The binder covered a patch of the bacterial regulatory protein LuxO where a short helical stretch, carrying both greasy and acidic side chains, lay between loops. Every structure here was predicted, and every verdict on binding came from computed assessments of those interfaces, not from experiment.

The target: MIESAASSKATVFITGESGTGKEVCAEAVHAASPRNDKPFVALNCAAIPKELIESELFGHVKGAFTGASTERQGAVELAHQGTLFLDELCEMDLDLQSKLLRFIQTGTYQKVGASKTNTVDVRFVCATNRNPWQEVQEGRFREDLYYRLHVIPVSLPPLRERGDDVLEIAHALLA

The starting nanobody, numbered sequentially along its chain: EVQLVESGGGLVQAGGSLRLSCVASGIILGDNFTAWYRQPPGNERDWVATIEGGDTDYADSVKGRFTVSRDNAKNTLYLQMNSLEPEDTATYYCWDREAQIWGQGTLVTVSS

Co-folded model of the target and the binder:
């Protein structure tokens, strides 16, 4: 029973083409985890303007940037005690990757426009349709972040090459 | 199904005007943070204008020439573009923060 309680927060890193079921896989990881009754919060970095990704992730204070007329909670705060799914994380610029790395290491972050440090407890599931190691080699993805996130890798084949067994894959990885 | 559908793009001469529409279905725009972006050929997508509640804001390059507005009865976001310049040539997209989706885009070409 050395249940992987210590690894219950181990990051799952999903790769696969768009539409291969990466979010369904992430939901299955959450459902099979000890946090299954806590929030599952998804953030698709490709569906967000690049300059707003940090604000959607960490939140912002009023007036933090042009158009920030109200304060906003970030996805990390909404995912407290639960699971945060970061889809297409290679869309993050290098500066945001540095802030994400610090957050993964410490559980602490700052809202955009503030210096106050906040703390949350979040389990990560990450996904990309790119080759993450190639992004590292080409200087668009931090190597240190790659190693911190690439703990439990899962590769989803294109739909043309597979059946719909993503739930079984997620369960096997968590067992 | 949540969708944003942009329309109103086309070819226009410099100095001309165009009004773009973004019709939402499956979501009510209401007071949401909703924005216009544009992607010039071969370039990254750039912010143009934002509306949230009654507050509007604009990129410096379009301030005074473009007006964002919303008609909640028609669930539609508008971008009135005046005094168009060749540099305004781009595919224009709308985006809604609550749904976190993009529209398909509408192409605006400004000829000199």
């Amino acid at each position: 029973m050395i249940e992987s309680a210590a690894s219950s927060k181990a990051t799952v890193f999903i790769t696969g083409e768009s539409g291969t079921g990466k979010e369904v896989c992430a939901e299955a990881v959450h459902a099979a985890s000890p946090r299954n009754d806590k929030p599952f919060v998804a953030l698709n970095c490709a569906a967000i303007p690049k300059e707003l990704i940090e604000s959607e992730l960490f939140g912002h204070v009023k007036g933090a940037f042009t158009g920030a007329s109200t304060e906003r909670q970030g996805a990390v705060e909404l995912a407290h005690q639960g699971t945060l799914f970061l889809d297409e994380l290679c869309e993050m610029d290098l500066d945001l990757q540095s802030k994400l790395l610090r957050f993964i290491q410490t559980g602490t972050y700052q809202k955009v426009g503030a210096s106050k440090t906040n703390t949350v407890d979040v389990r990560f599931v990450c996904a990309t349709n790119r080759n993450p190691w190639q992004e590292v080699q080409e200087g668009r993805f931090r190597e240190d972040l790659y190693y911190r996130l690439h703990v439990i890798p899962v590769s989803l084949p294109p739909l043309r090459e597979r059946g719909d067994d993503v739930l079984e894959i997620a369960h096997a990885l968590l067992a | 199904e949540v969708q944003l559908v942009e329309s109103g793009g086309g070819l226009v001469q410099a100095g001309g005007s165009l009004r773009l529409s973004c019709v939402a279905s499956g979501i009510i725009l209401g007071d949401n943070f909703t924005a216009w972006y544009r992607q010039p050929p071969g370039n990254e997508r750039d912010w143009v204008a934002t509306i949230e509640g009654g507050d509007t804001d604009y990129a410096d390059s379009v301030k005074g020439r473009f007006t964002v507005s919303r008609d909640n009865a028609k669930n539609t976001l508008y971008l009135q573009m005046n005094s168009l310049e060749p540099e305004d040539t781009a595919t224009y997209y709308c985006w809604d923060r609550e749904a976190q989706i993009w529209g398909q885009g509408t192409l605006v070409t400004v000829s000199s």

On one side of the patch lay target Ala47, Ile48, Pro49 and Leu52. On the other ran the loop from Phe65 to Thr70, with Glu56 and Arg72 nearby. Each step changed the parent, the best design so far.

## Step 1

F33W/W95D/I101L changed CDR1 and CDR3. Binder Phe33 had rested on target Leu52, and Ile101 had grazed Ala47. Trp95 had covered Ile48, Pro49 and Leu52 while hydrogen-bonding to the Ala47 backbone.

The variant ranked far worse and was dropped. It had no reliable pose. Putting a charge against that greasy surface was a plausible cause, though not tested alone.

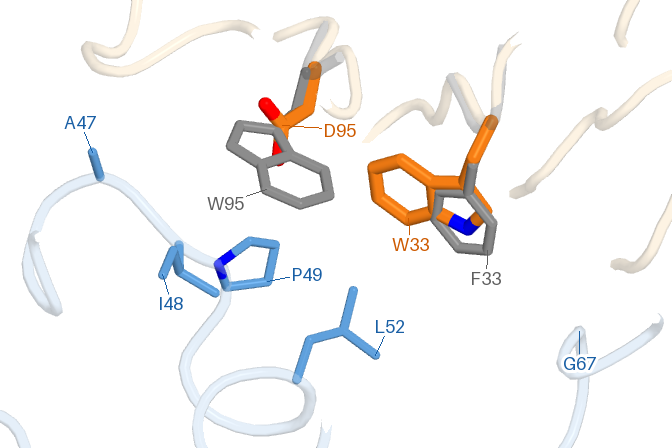
W95D and F33W overlaid near target Ile48, Pro49 and Leu52, with old side chains gray, new ones orange and target residues blue. Throughout, dashed lines are the polar contacts of just the one model drawn; the text counts only contacts that most of the models share.

## Step 2

In N32D/F33Y/D57Y, binder Asn32 had lacked a steady contact and Phe33 had touched target Leu52. Asp57, in CDR2, had met Thr66 and hydrogen-bonded to the Gly67 backbone.

The modelled interaction got stronger, making this the parent. Asp32 remained free, Tyr33 kept Leu52, and Tyr57 lay against Thr66 and Gly67. A flat ring may have suited the backbone that glycine leaves exposed.

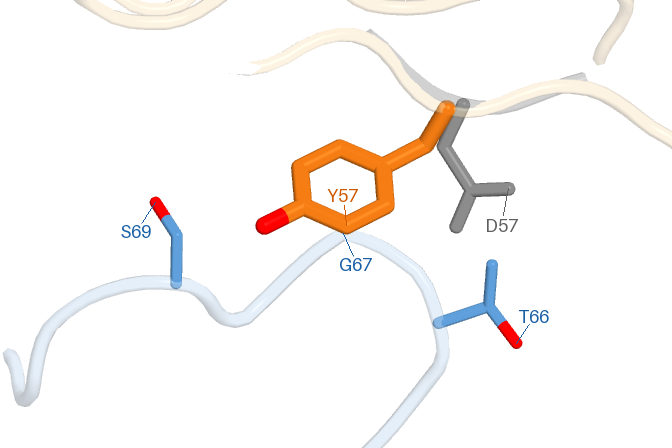
D57Y beside target Thr66, Gly67 and Ser69.

## Step 3

I101Y replaced a CDR3 residue that had only brushed target Ala47.

It came out ahead in the prediction and was kept. Tyr101 hardly reached the target either, but neighbouring binder Trp102 gained a hydrogen bond to the Ala46 backbone, suggesting an indirect benefit.

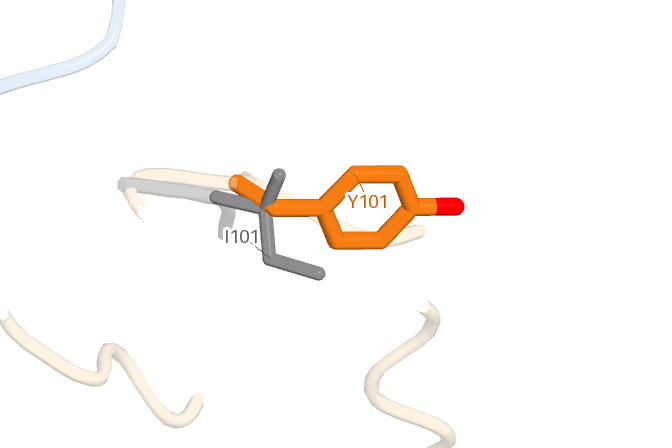
I101Y, with no target residue close enough to draw.

## Step 4

Y33M/T34V/A99G altered binder Tyr33, which now lay against target Leu52 and Gly67, and two residues without steady contacts.

The prediction put it far behind, so the parent stayed. No dependable pose emerged. Losing the ring could have mattered, as could a more flexible CDR3 with glycine.

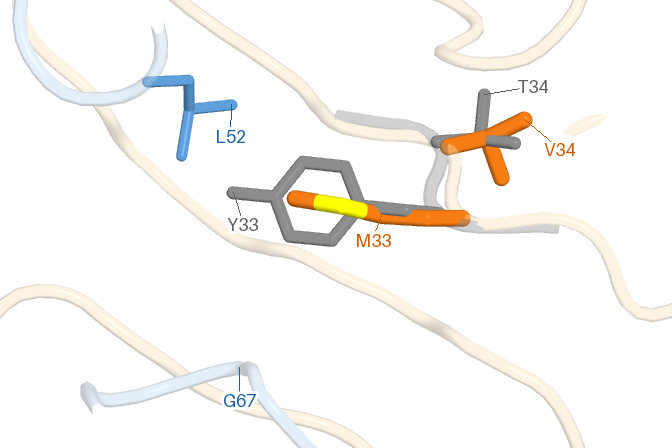
Y33M and T34V near target Leu52 and Gly67.

## Step 5

Y33F/Y57L/R97K replaced both binder tyrosines on target Gly67, along with CDR3 Arg97, which had leaned on Glu56 and the like-charged Arg72.

This ranked far worse and was discarded. Although the chemistry was broadly similar, the model could not place the binder confidently, and no single change could be blamed.

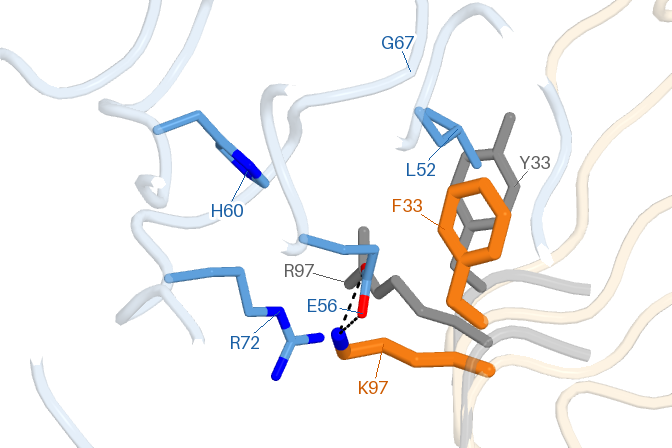
R97K and Y33F among target Leu52, Glu56, Gly67 and Arg72.

## Step 6

Y33R/Y57L/E98D changed the same tyrosines and shortened CDR3 Glu98, which had formed a salt bridge with target Arg72.

The modelled interaction got weaker, and the parent stood. Binder Arg33 reached Phe65 and hydrogen-bonded to the Gly67 backbone but left Leu52, while Leu57 kept only Thr66. Asp98 lost Arg72, which paired with binder Asp32 and Glu52 instead, and Glu52 released Ser69. The new salt bridges apparently did not repay the losses.

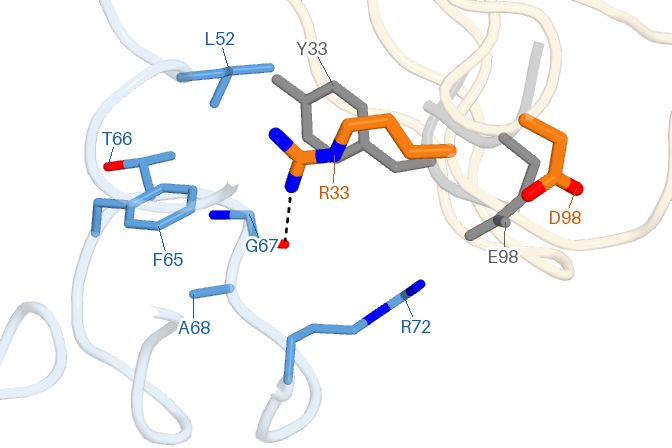
Y33R and E98D near target Leu52, Phe65, Gly67 and Arg72.

## Step 7

Y33S/Y57H/R97I again addressed the binder tyrosines over target Leu52, Thr66 and Gly67, plus the arginine against Glu56.

The design fell far behind in the prediction and was set aside. Its pose was uncertain. Serine was probably too small to replace a ring, and isoleucine offered Glu56 no polar partner.

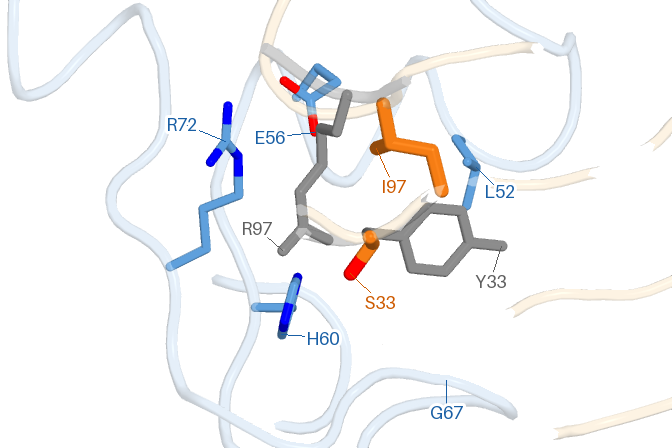
R97I and Y33S overlaid near target Leu52, Glu56 and Arg72.

## Step 8

Y33Q/D55G/Y57F combined changes to those tyrosines with one at CDR2 Asp55, which had skimmed target Ser69.

It ranked far worse, leaving the parent in place. With no credible pose, contacts could not explain the result, though every variant lacking both tyrosines had lost ground.

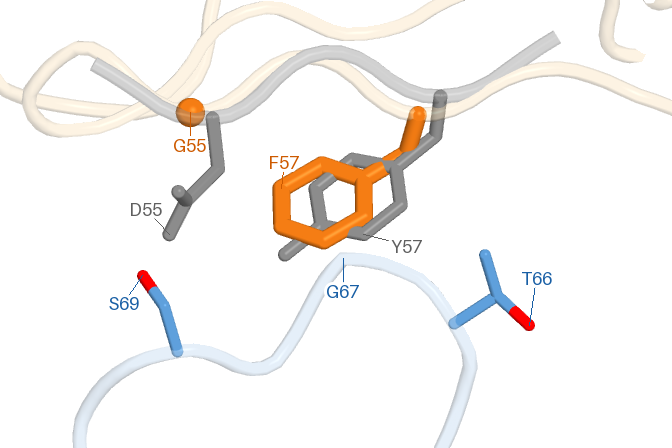
Y57F and D55G beside target Thr66, Gly67 and Ser69.

## Step 9

Q100W replaced CDR3 Gln100, which had touched target Ile48 and hydrogen-bonded to Glu56.

The modelled interaction got much weaker, and glutamine stayed. No settled pose remained. Tryptophan was probably too bulky to fit there while preserving the bond to Glu56.

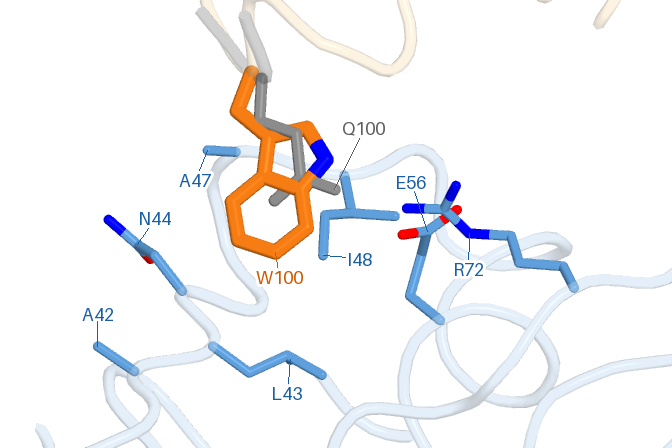
Q100W near target Ala47, Ile48 and Glu56.

## Step 10

Y33W/D55Y/E98L changed the binder's ring on target Leu52 and Gly67, its aspartate near Ser69, and its glutamate paired with Arg72.

This ranked better and became the parent. Binder Trp33 added Phe65 to its contacts, while Tyr55 and Leu98 held nothing steadily. Asp32 took over Arg72, and framework Tyr37 lost a hydrogen bond to target Glu51. Broader packing and the reassigned salt bridge may both have helped.

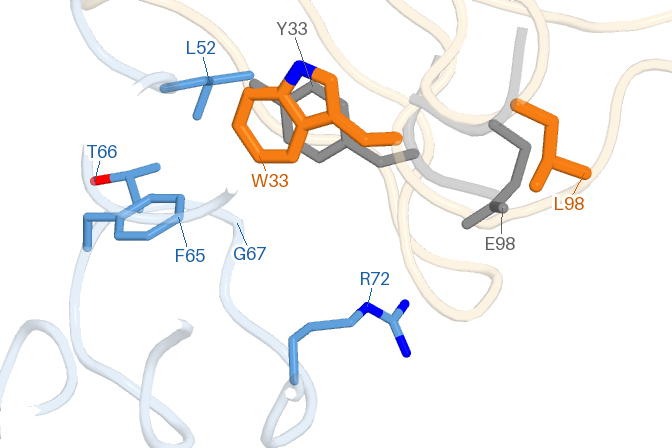
Y33W and E98L near target Leu52, Phe65, Gly67 and Arg72.

## Step 11

D32N/Y57D/L98E restored three starting residues. Binder Asp32 had held target Arg72, Tyr57 had covered Thr66 and Gly67, and Leu98 had been free.

The variant came out behind in the prediction and was dropped. Glu98 reclaimed Arg72, Asn32 sat idle, and Asp57 touched only Thr66. Binder Trp33 traded its packing on Phe65 and Gly67 for a hydrogen bond to the Gly67 backbone, and Tyr37 regained Glu51. Thinner coverage of the loop likely outweighed the added bonds.

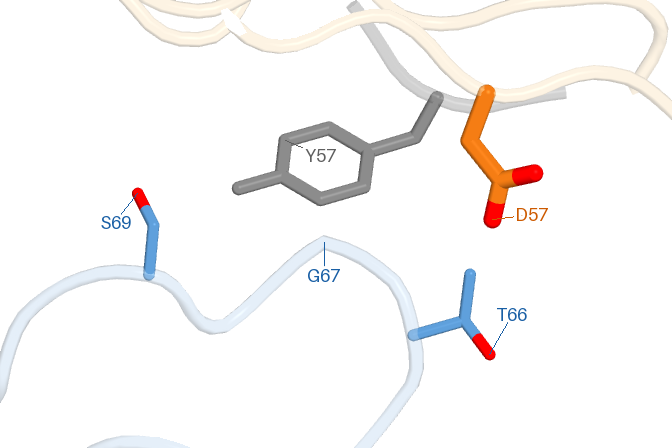
Y57D beside target Thr66, Gly67 and Ser69.

## Step 12

E52I/G53Q/R97K changed CDR2 Glu52, which had hydrogen-bonded to target Ser69, and Gly53, which had grazed it. Binder Arg97 had lain against Arg72 and formed a salt bridge with Glu56.

It ranked far worse and was not kept. The binder docked differently, with Ile52 on target Ile48 and Glu56, and Gln53 on Arg72. Lys97 still paired with Glu56 but also met Leu43 and Ala75. Losing the polar link to Ser69 may have encouraged the shift.

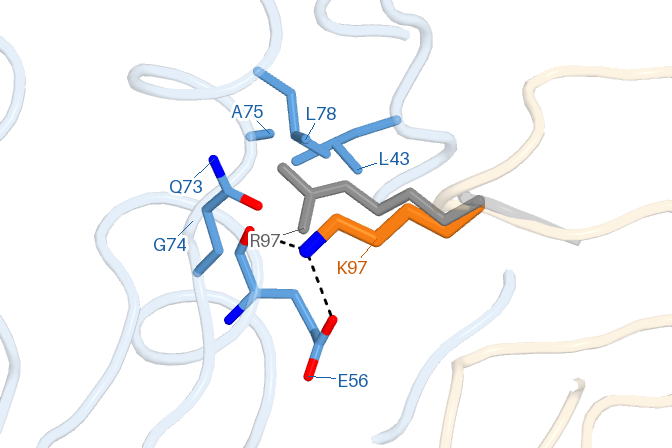
R97K near target Leu43, Glu56 and Ala75, with the parent overlaid on the variant's pose.

## Step 13

In W33Y/E52S/Y55D, binder Trp33 had spanned target Leu52, Phe65 and Gly67, Glu52 had bonded to Ser69, and Tyr55 had lacked a steady partner.

The modelled interaction got stronger, and all three changes were carried forward. Tyr33 preserved the tryptophan's contacts, and Asp55 stayed free. Ser52 kept Ser69 while nestling against Gly67 and hydrogen-bonding to its backbone. A small hydroxyl side chain probably let the loop sit closer.

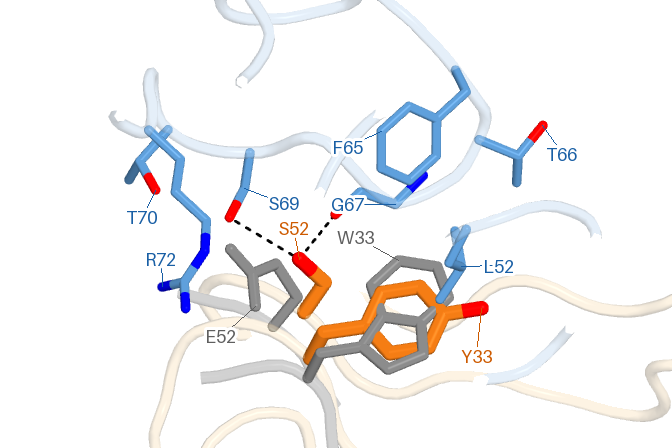
W33Y and E52S near target Leu52, Phe65, Gly67 and Ser69.

## Step 14

Y57F removed just the hydroxyl from the binder ring lying on target Thr66 and Gly67.

The design ranked far worse, so tyrosine stayed. The pose became unreliable. The hydroxyl seemed important, but it had shown no hydrogen bond to the target, so the contacts left this unexplained.

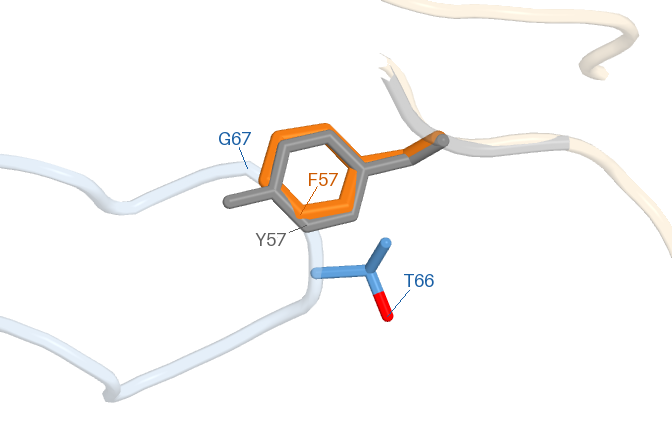
Y57F overlaid beside target Thr66 and Gly67.

## Step 15

Y57D put aspartate in place of that same ring over target Thr66 and Gly67.

It came out behind in the prediction and was dropped. Asp57 touched and hydrogen-bonded to Thr66 but gave up Gly67, suggesting that the bond was worth less than tyrosine's broader coverage.

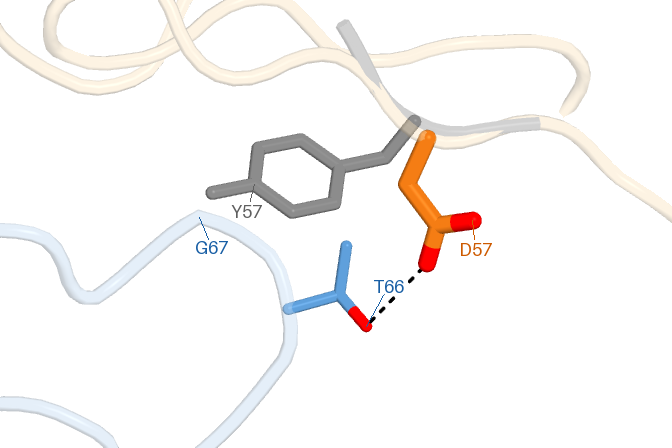
Y57D beside target Thr66 and Gly67.

## What the target wanted

The best design came from step 13 and carried N32D/F33Y/E52S/D57Y/E98L/I101Y. It ranked far better than the start, with a confidently predicted interface.

Its sequence: EVQLVESGGGLVQAGGSLRLSCVASGIILGDDYTAWYRQPPGNERDWVATISGGDTYYADSVKGRFTVSRDNAKNTLYLQMNSLEPEDTATYYCWDRLAQYWGQGTLVTVSS

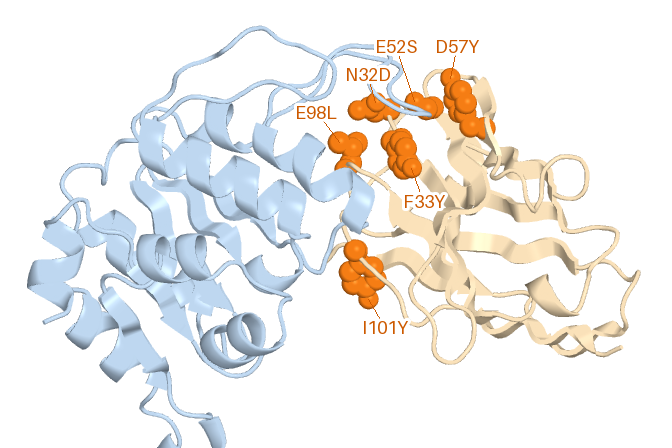
The final complex, with the target pale blue, the binder pale orange and side chains differing from the start as orange spheres.

The predictions favored aromatic cover from target Ala47 to Leu52, supplied by binder Trp95, Tyr37 and Trp102. Over the loop around target Gly67, they favored tyrosine or tryptophan at binder position 33, tyrosine specifically at 57, and a small polar residue at 52, with Trp47 against Thr66. Tyrosine at 101 helped from the margin.

For the target's charges, the favored arrangement placed binder Arg97 and Gln100 at Glu56, and Asp32 at Arg72 and Thr70, with no acid needed at 98.

The predictions argued against tryptophan at binder position 100 and against phenylalanine or aspartate at 57. Designs that put a charge at 95, removed the ring at 33 or replaced Arg97 also ranked lower, although those changes were only tried alongside others.